# Side-chain swaps in a minibinder against a fungal rhodanese domain-containing protein

The target was a rhodanese domain-containing protein from Dikarya.

Target sequence: MASEPPPQQPSEPPPWWAALPEPQSSSPHVEASQVLQLLQADESARRTQQFLLVDVRRTDWEGGTISTSLNLPAQSFYHTRPVLYRLAHQAGIKQIIFYCGSSNGRGPRCAGWMQDYLNEVGEKNITVLVLKGGIKGWQRTYGGKLMDNYDEKAWAEVSK

Starting binder sequence: MTKKELIERAKKILDNDIELLEILDEEMKNMSPKEREGAAYIISSLLRRVKNIVEIIYKIFED

Co-folded model of the target and the binder:
């Protein structure tokens, strides 16, 4: 006689990060005004910025991204950490700033994973940060200012 | 944004992206296949932005 307990929970699929290690680090937040200041301050002399913006949304282009952002979906980011580090190190990047929609989930998780990697390789000169409020906070404060591929229609639906 | 402001911003973004692509090209000489997969995500993002900037520049000169 076969026994079959019926575990019906949870009714939702597991989170996409369930098979990945839990991040051990947390990263401080930066305000949108600080990121705006960085973008405006770096317009003059340097060929490259000394900061890197990383938008980890999966539907990355919806509504647009903050100018100069790399769009690296969170679902693929864990294994991209070493290459992002090599790029940032060689480019002289001093800050890597992560964000997602609201920066309450995917952004902090990816930042934690990146900081864990930096700790693992002994990197002490790159600061990992999370954009407070994410792209939604940016749009709410600045509209399409300094955004690439800004789509006003997408934001009109969100603000309802 | 004025046409002049759009051109200046496009130039700065392109200069930044080209330098990042040059750095990745050099770093890829010593990457494993798994590392090259990670690089592909970054390269794809940079190329997508270059494509979008070219489209913006093209629209500036349609008028």
């Amino acid at each position: 006689m076969a026994s079959e307990p019926p575990p019906q929970q949870p009714s939702e699929p597991p989170p996409w990060w369930a098979a990945l290690p839990e991040p051990q680090s947390s990263s401080p937040h930066v305000e949108a005004s600080q990121v705006l200041q960085l973008l405006q301050a770096d317009e003059s002399a340097r060929r490259t910025q000394q900061f890197l913006l990383v938008d980890v949304r999966r539907t990355d282009w919806e509504g647009g991204t903050i100018s100069t952002s790399l769009n690296l979906p969170a679902q693929s980011f864990y294994h991209t950490r070493p290459v992002l580090y090599r790029l940032a190190h060689q480019a002289g990047i001093k800050q890597i700033i992560f964000y997602c929609g609201s920066s309450n989930g995917r952004g902090p998780r990816c930042a934690g994973w990146m900081q864990d990697y930096l700790n693992e390789v002994g990197e002490k000169n790159i600061t990992v940060l999370v954009l407070k409020g994410g792209i939604k906070g940016w749009q709410r404060t600045y509209g399409g200012k300094l955004m690439d591929n800004y789509d006003e229609k997408a934001w009109a639906e969100v603000s309802k | 944004m004025t046409k002049k402001e759009l051109i200046e911003r496009a130039k700065k973004i392109l200069d930044n992206d080209i330098e990042l692509l040059e750095i990745l090209d050099e770093e890829m000489k010593n990457m494993s296949p798994k590392e090259r997969e990670g690089a592909a995500y970054i390269i794809s993002s940079l190329l997508r932005r270059v494509k979008n900037i070219v489209e913006i520049i093209y629209k500036i000169f349609e008028d």

All structures and binding outcomes were computed, and none was tested by experiment.

Step 1. Swapping binder leucine 20 to glutamine and serine 45 to valine was computed to be strongly unfavorable. Leu20, in the first helix, had packed against target Leu87. Ser45, in the second, had rested on target Leu70 and Asn71 and hydrogen-bonded to the Asn71 backbone. The variant could not be placed reliably, leaving the cause unresolved. The starting design remained the incumbent, the best design so far.

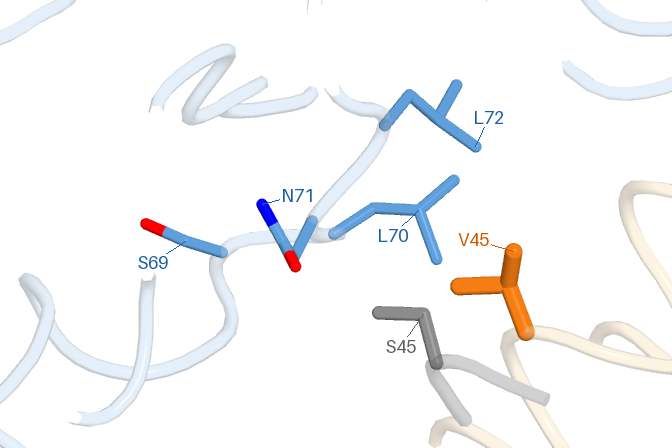
Binder serine 45 to valine beside target Ser69, Leu70, Asn71 and Leu72, with the old side chain gray, the new one orange and target residues blue. Throughout, dashed lines are the polar contacts of just the one model drawn; only those that persist from model to model count as bonds in the text.

Step 2. With binder arginine 9 to phenylalanine and leucine 20 to glutamine, predicted affinity was far lower, and the incumbent stayed. Phenylalanine cannot reproduce the hydrogen bond from Arg9, in the first helix, to target Ser67. The pose was again uncertain. The recurrence of Gln20 suggested a cost to polarity beside target Leu87 in this design, though the swap was not isolated.

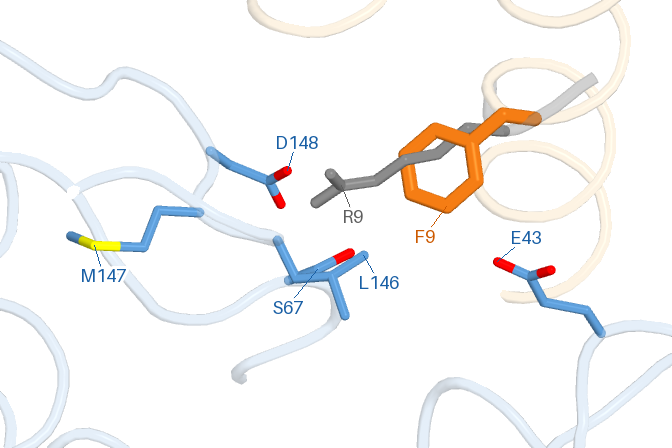
Binder arginine 9 to phenylalanine, laid onto the earlier pose, near target Glu43, Ser67 and Leu146.

Step 3. Binder glutamate 19 to lysine and asparagine 52 to histidine were together predicted to be deleterious and were dropped. Position 19 lost its salt bridge to target Arg47, hydrogen-bonding instead to target Thr48 and the Ala91 backbone. His52 reached target Asp148 as well as Asn149, while binder Asn16 lost its hold on target Thr48 and Gln49. A positive charge near that arginine may have offset the new bonds.

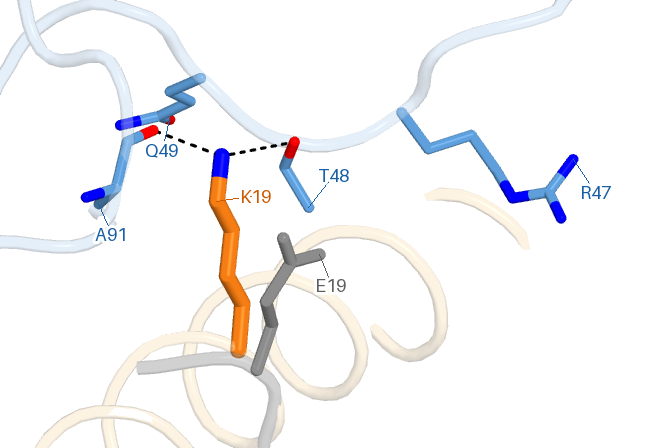
Binder glutamate 19 to lysine with target Arg47, Thr48, Gln49 and Ala91.

Step 4. The calculation favored binder lysine 12 to arginine with glutamate 19 to phenylalanine, and this variant became the incumbent. Position 12 shifted its packing from target Asp42 to Glu43. Phe19 gave up the salt bridge to target Arg47 and lay against target Thr48 and Ala91. Covering their methyl groups with a ring plausibly repaid that loss, although either swap could have supplied the gain.

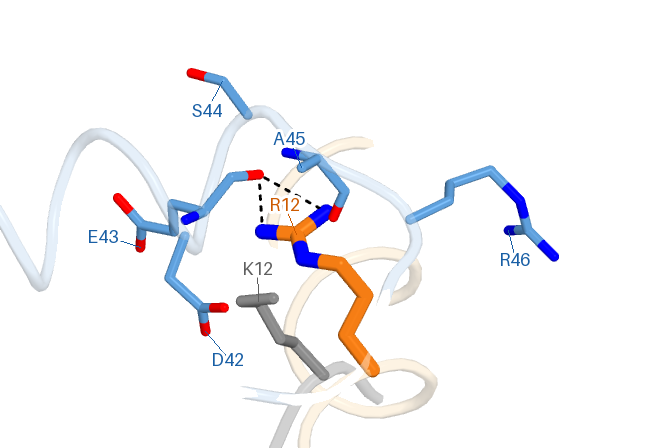
Binder lysine 12 to arginine beside the target stretch from Asp42 to Arg46.

Step 5. Binder arginine 9 to phenylalanine and leucine 47 to glutamine made binding less likely, by the model, and were not retained. In the incumbent, Arg9 formed a salt bridge with target Glu43 and a hydrogen bond with Ser67; Phe9 offered only packing on target Leu146. Binder position 47 had no stable contact in either form, so the lost polar pairings were the more visible explanation.

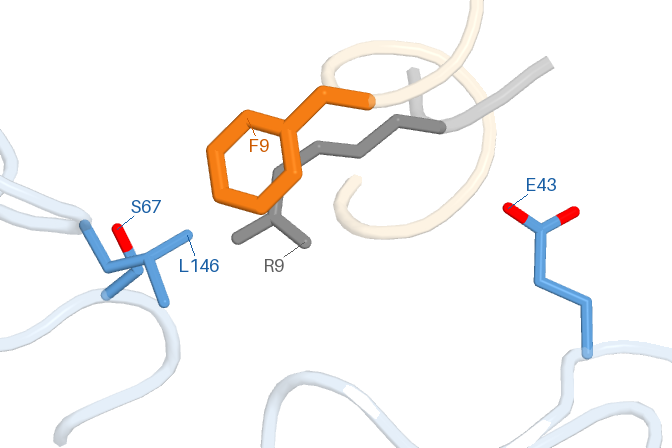
Binder arginine 9 to phenylalanine with target Glu43, Ser67 and Leu146.

Step 6. Binder serine 45 to alanine with leucine 46 to serine was predicted to be neutral, and the incumbent stood. Both positions stopped packing on target Leu70, and Ala45 lost the bond to the target Asn71 backbone. New contacts, including binder Glu37 with target Ser76 and binder Arg49 with target Asp148, may have compensated.

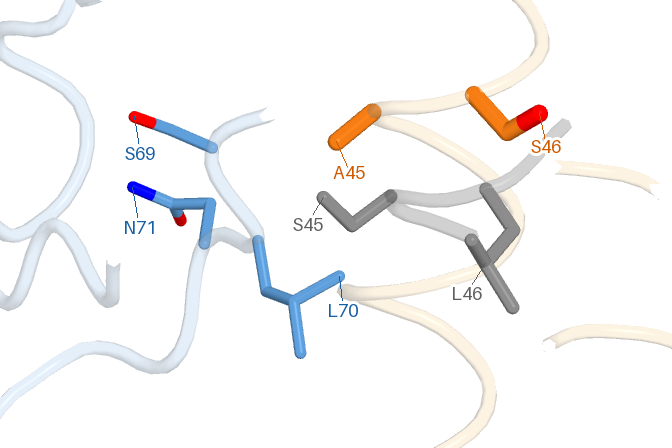
Binder serine 45 to alanine and leucine 46 to serine facing target Ser69, Leu70 and Asn71.

Step 7. Predicted affinity was lower after binder glutamate 27 to serine and tyrosine 41 to phenylalanine, so neither was kept. Short, uncharged Ser27 only grazed target Arg86, with which glutamate had formed a salt bridge. Phe41 still lay against target Ser76 but lacked the hydroxyl to hydrogen-bond to it. Either loss could have been responsible.

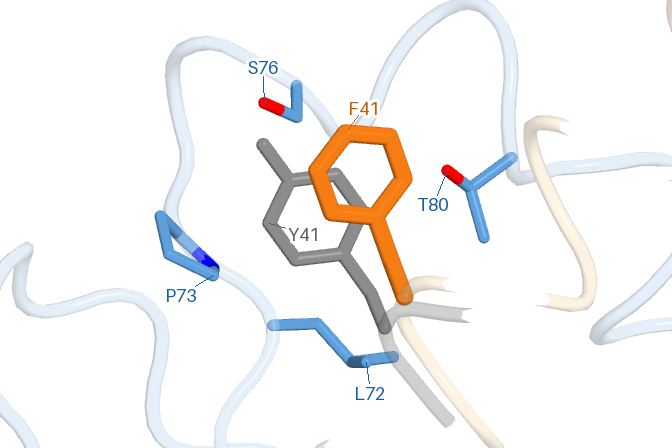
Binder tyrosine 41 to phenylalanine near target Leu72, Pro73, Ser76 and Thr80.

Step 8. Binder asparagine 30 to threonine and serine 45 to valine were computed to be favorable and entered the incumbent. Asn30, at the end of the first helix, had made no lasting contact, whereas Thr30 hydrogen-bonded to target Arg86 through both side chain and backbone. Val45 lost the bond to target Asn71 but kept a nonpolar contact with Leu70, and binder Tyr41 moved from target Ser76 to Leu72. Valine was thus acceptable here, despite its presence in step 1.

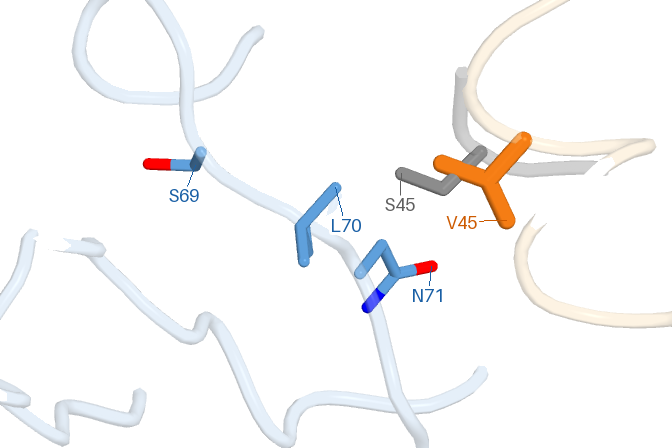
Binder serine 45 to valine against target Ser69, Leu70 and Asn71.

Step 9. Binder arginine 9 to methionine with glutamate 35 to arginine was heavily disfavored by the calculation and was discarded. Arg9 had bonded to target Ser67, while Glu35, in the second helix, had packed on target Val83 and paired with Arg86. No dependable pose emerged, but reversing the charge opposite that arginine would be expected to cause repulsion.

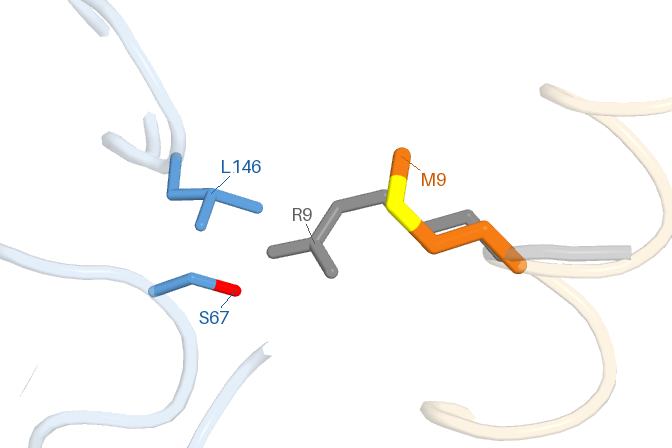
Binder arginine 9 to methionine, laid onto the earlier pose, near target Ser67 and Leu146.

Step 10. Binder isoleucine 13 to leucine and aspartate 15 to glutamate left predicted affinity essentially unchanged and were not adopted. Leu13, like isoleucine, merely brushed target Ser67 and Thr68. Glu15 did not maintain the salt bridge from Asp15 to target Arg47, suggesting that this pairing contributed little.

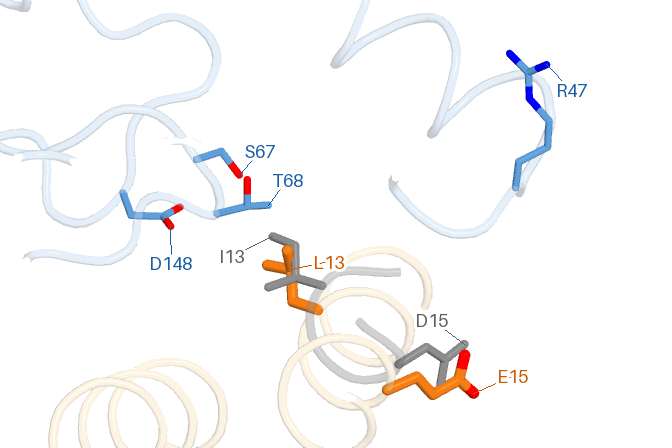
Binder isoleucine 13 to leucine and aspartate 15 to glutamate with target Arg47, Ser67, Thr68 and Asp148.

Step 11. Swapping binder methionine 31 to aspartate and asparagine 52 to threonine was predicted to be deleterious, leaving the incumbent in place. Met31, in the loop between the helices, had packed on target Arg86. Asp31 made no stable contact despite its complementary charge, and binder Thr30 lost its bonds to that arginine. Position 52 stayed marginal at target Asn149, so disruption around Arg86 seemed the likelier cause.

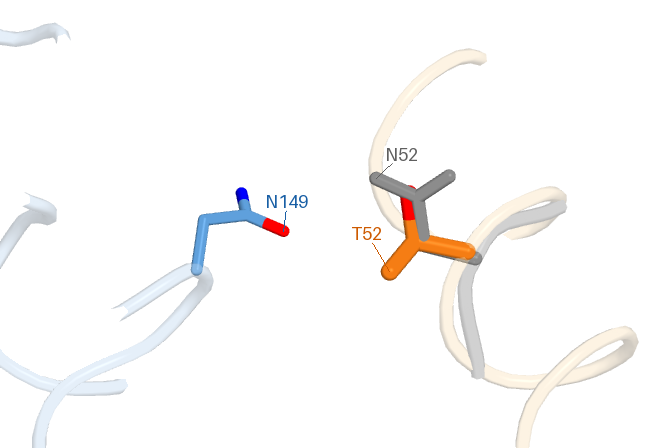
Binder asparagine 52 to threonine beside target Asn149.

Step 12. Predicted affinity was higher with binder glycine 38 to serine and arginine 49 to lysine, and both were carried forward. Gly38, in the second helix, had scarcely reached target Val83; serine packed on target Thr80 and Val83 and hydrogen-bonded to the His79 backbone. Lys49 preserved the bonds to the backbone of target Thr68 and Ser69 while shifting its packing from Thr68 to Leu70. Binder Asn16 and Asn52 gained bonds to target Thr48 and Asn149, respectively. Filling the gap at position 38 probably helped, but was not tested alone.

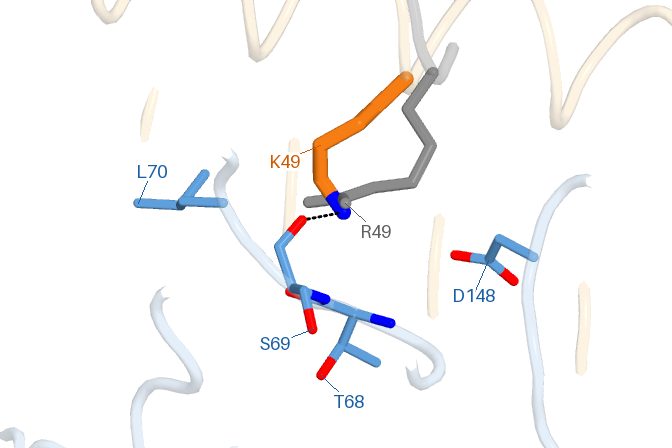
Binder arginine 49 to lysine with target Thr68, Ser69, Leu70 and Asp148.

Step 13. Binder alanine 40 to tyrosine with asparagine 52 to tyrosine was much less likely to bind, by the model, and was set aside. Position 40 had no steady target partner before or after. Tyr52 replaced the hydrogen bond to target Asn149 with packing on Asp148 and Asn149. Binder Arg9 left target Ser67, and binder Asn16 lost contacts with target Thr48 and Gln49, suggesting that the added bulk disturbed the first helix's fit.

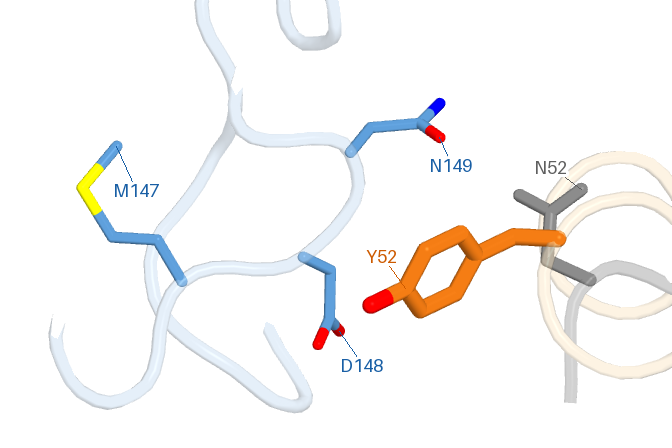
Binder asparagine 52 to tyrosine near target Met147, Asp148 and Asn149.

Step 14. Binder isoleucine 18 to asparagine and alanine 40 to tyrosine were computed to be strongly unfavorable, and the incumbent held. Neither original residue had engaged the target, and Asn18 only skimmed target Arg47. Contacts elsewhere, with target His79, Arg86 and Asn149, were lost. Tyr40 had now appeared in two large declines, which cast suspicion on it, though its own contacts offered no explanation.

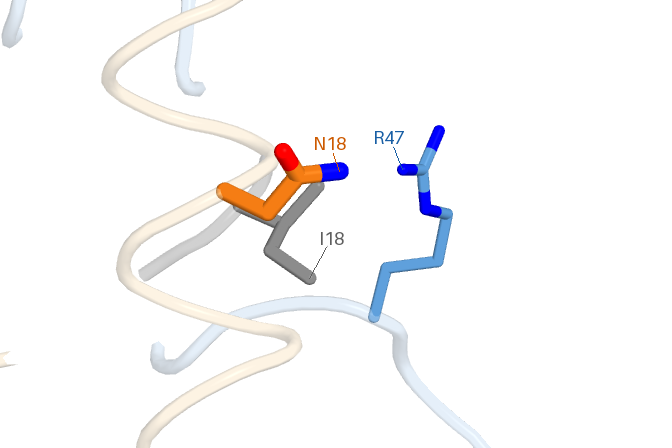
Binder isoleucine 18 to asparagine beside target Arg47.

Step 15. The model predicted a neutral effect for binder alanine 10 to glutamine with leucine 20 to glutamine, and the incumbent was unchanged. Position 10 remained without a stable contact, while Gln20 packed on target Leu87 as leucine had. Unlike in steps 1 and 2, glutamine was tolerated, perhaps because the interface was now better supported elsewhere.

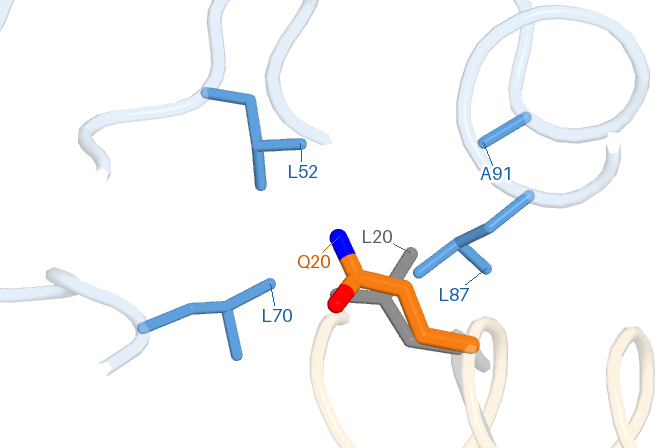
Binder leucine 20 to glutamine among target Leu52, Leu70, Leu87 and Ala91.

Step 16. With binder leucine 20 to serine and glutamate 35 to serine, predicted affinity was far lower, and the variant was rejected. Ser20 still touched target Leu87, but Ser35 lost the salt bridge to target Arg86 and most of its contact with Val83. The pose shifted, and binder Asn16 left target Thr48. Together with step 9, this pointed to a need for Glu35, although the smaller residue at position 20 may have contributed.

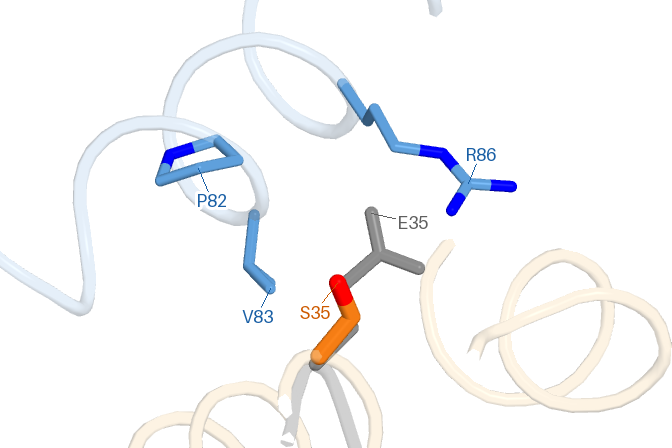
Binder glutamate 35 to serine with target Pro82, Val83 and Arg86.

Step 17. The calculation disfavored binder arginine 9 to phenylalanine with tyrosine 41 to arginine, and neither was kept. Phe9 again traded the bond to target Ser67 for packing on Leu146. The Tyr41 ring had covered target Leu72 and Pro73, whereas Arg41 made only glancing contact with target Ser76 and Thr80. A flexible, charged side chain probably suited that nonpolar patch poorly.

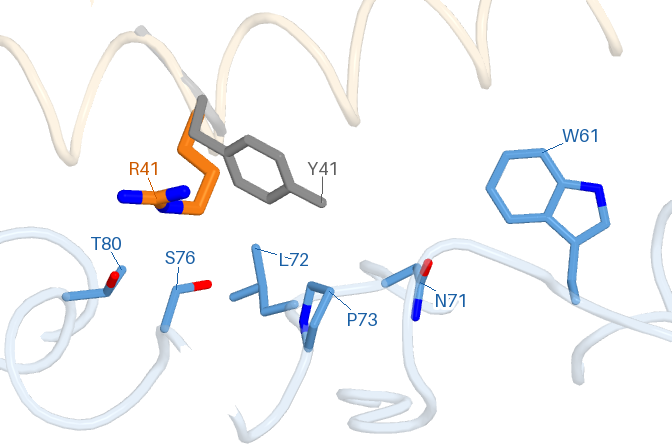
Binder tyrosine 41 to arginine near target Leu72, Pro73, Ser76 and Thr80.

The best design overall came from step 12 and combined the swaps of steps 4, 8 and 12. Its interface was modeled with confidence, and its predicted affinity was far higher than that of the starting design.

Final binder sequence: MTKKELIERAKRILDNDIFLLEILDEEMKTMSPKERESAAYIISVLLRKVKNIVEIIYKIFED

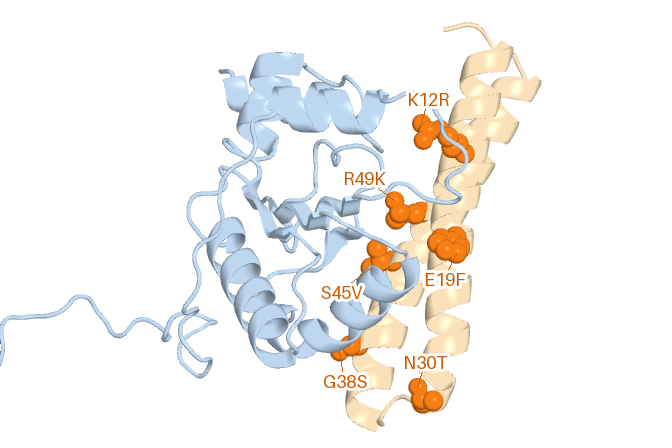
The whole final complex, with the target pale blue, the binder pale orange and side chains that differ from the start as orange spheres.

Against this target, the predictions favored a nonpolar center bordered by polar contacts. Binder Leu20, Ile23 and Leu24 covered target Leu87, and Phe19 lay on target Arg47, Thr48 and Ala91. On the second helix, binder Tyr41 covered target Leu72 and Pro73, Ile42 met target Thr80 and Val83, and Val45 and Leu46 met target Leu70, where smaller residues were also tolerated. Target Arg86 was best served by acidic binder residues at 27 and 35, a hydroxyl at 30 and methionine packing at 31. The favored design also had a small hydrogen-bonding residue at 38 for the target His79 backbone, a long basic one at 49 for the backbone of target Thr68 and Ser69, and Arg9, Asn16 and Asn52 for target Ser67, Thr48 and Asn149, respectively.

The predictions argued against removing or reversing the acidic charges facing target Arg86 and, in the binder, against nonpolar replacements for Arg9, aspartate at 31, tyrosine at 40 and replacing Tyr41 or Asn52. Polar residues at 20 were risky, with glutamine tolerated only in the improved design. Because every swap was made as part of a pair, these single-position preferences remained inferences.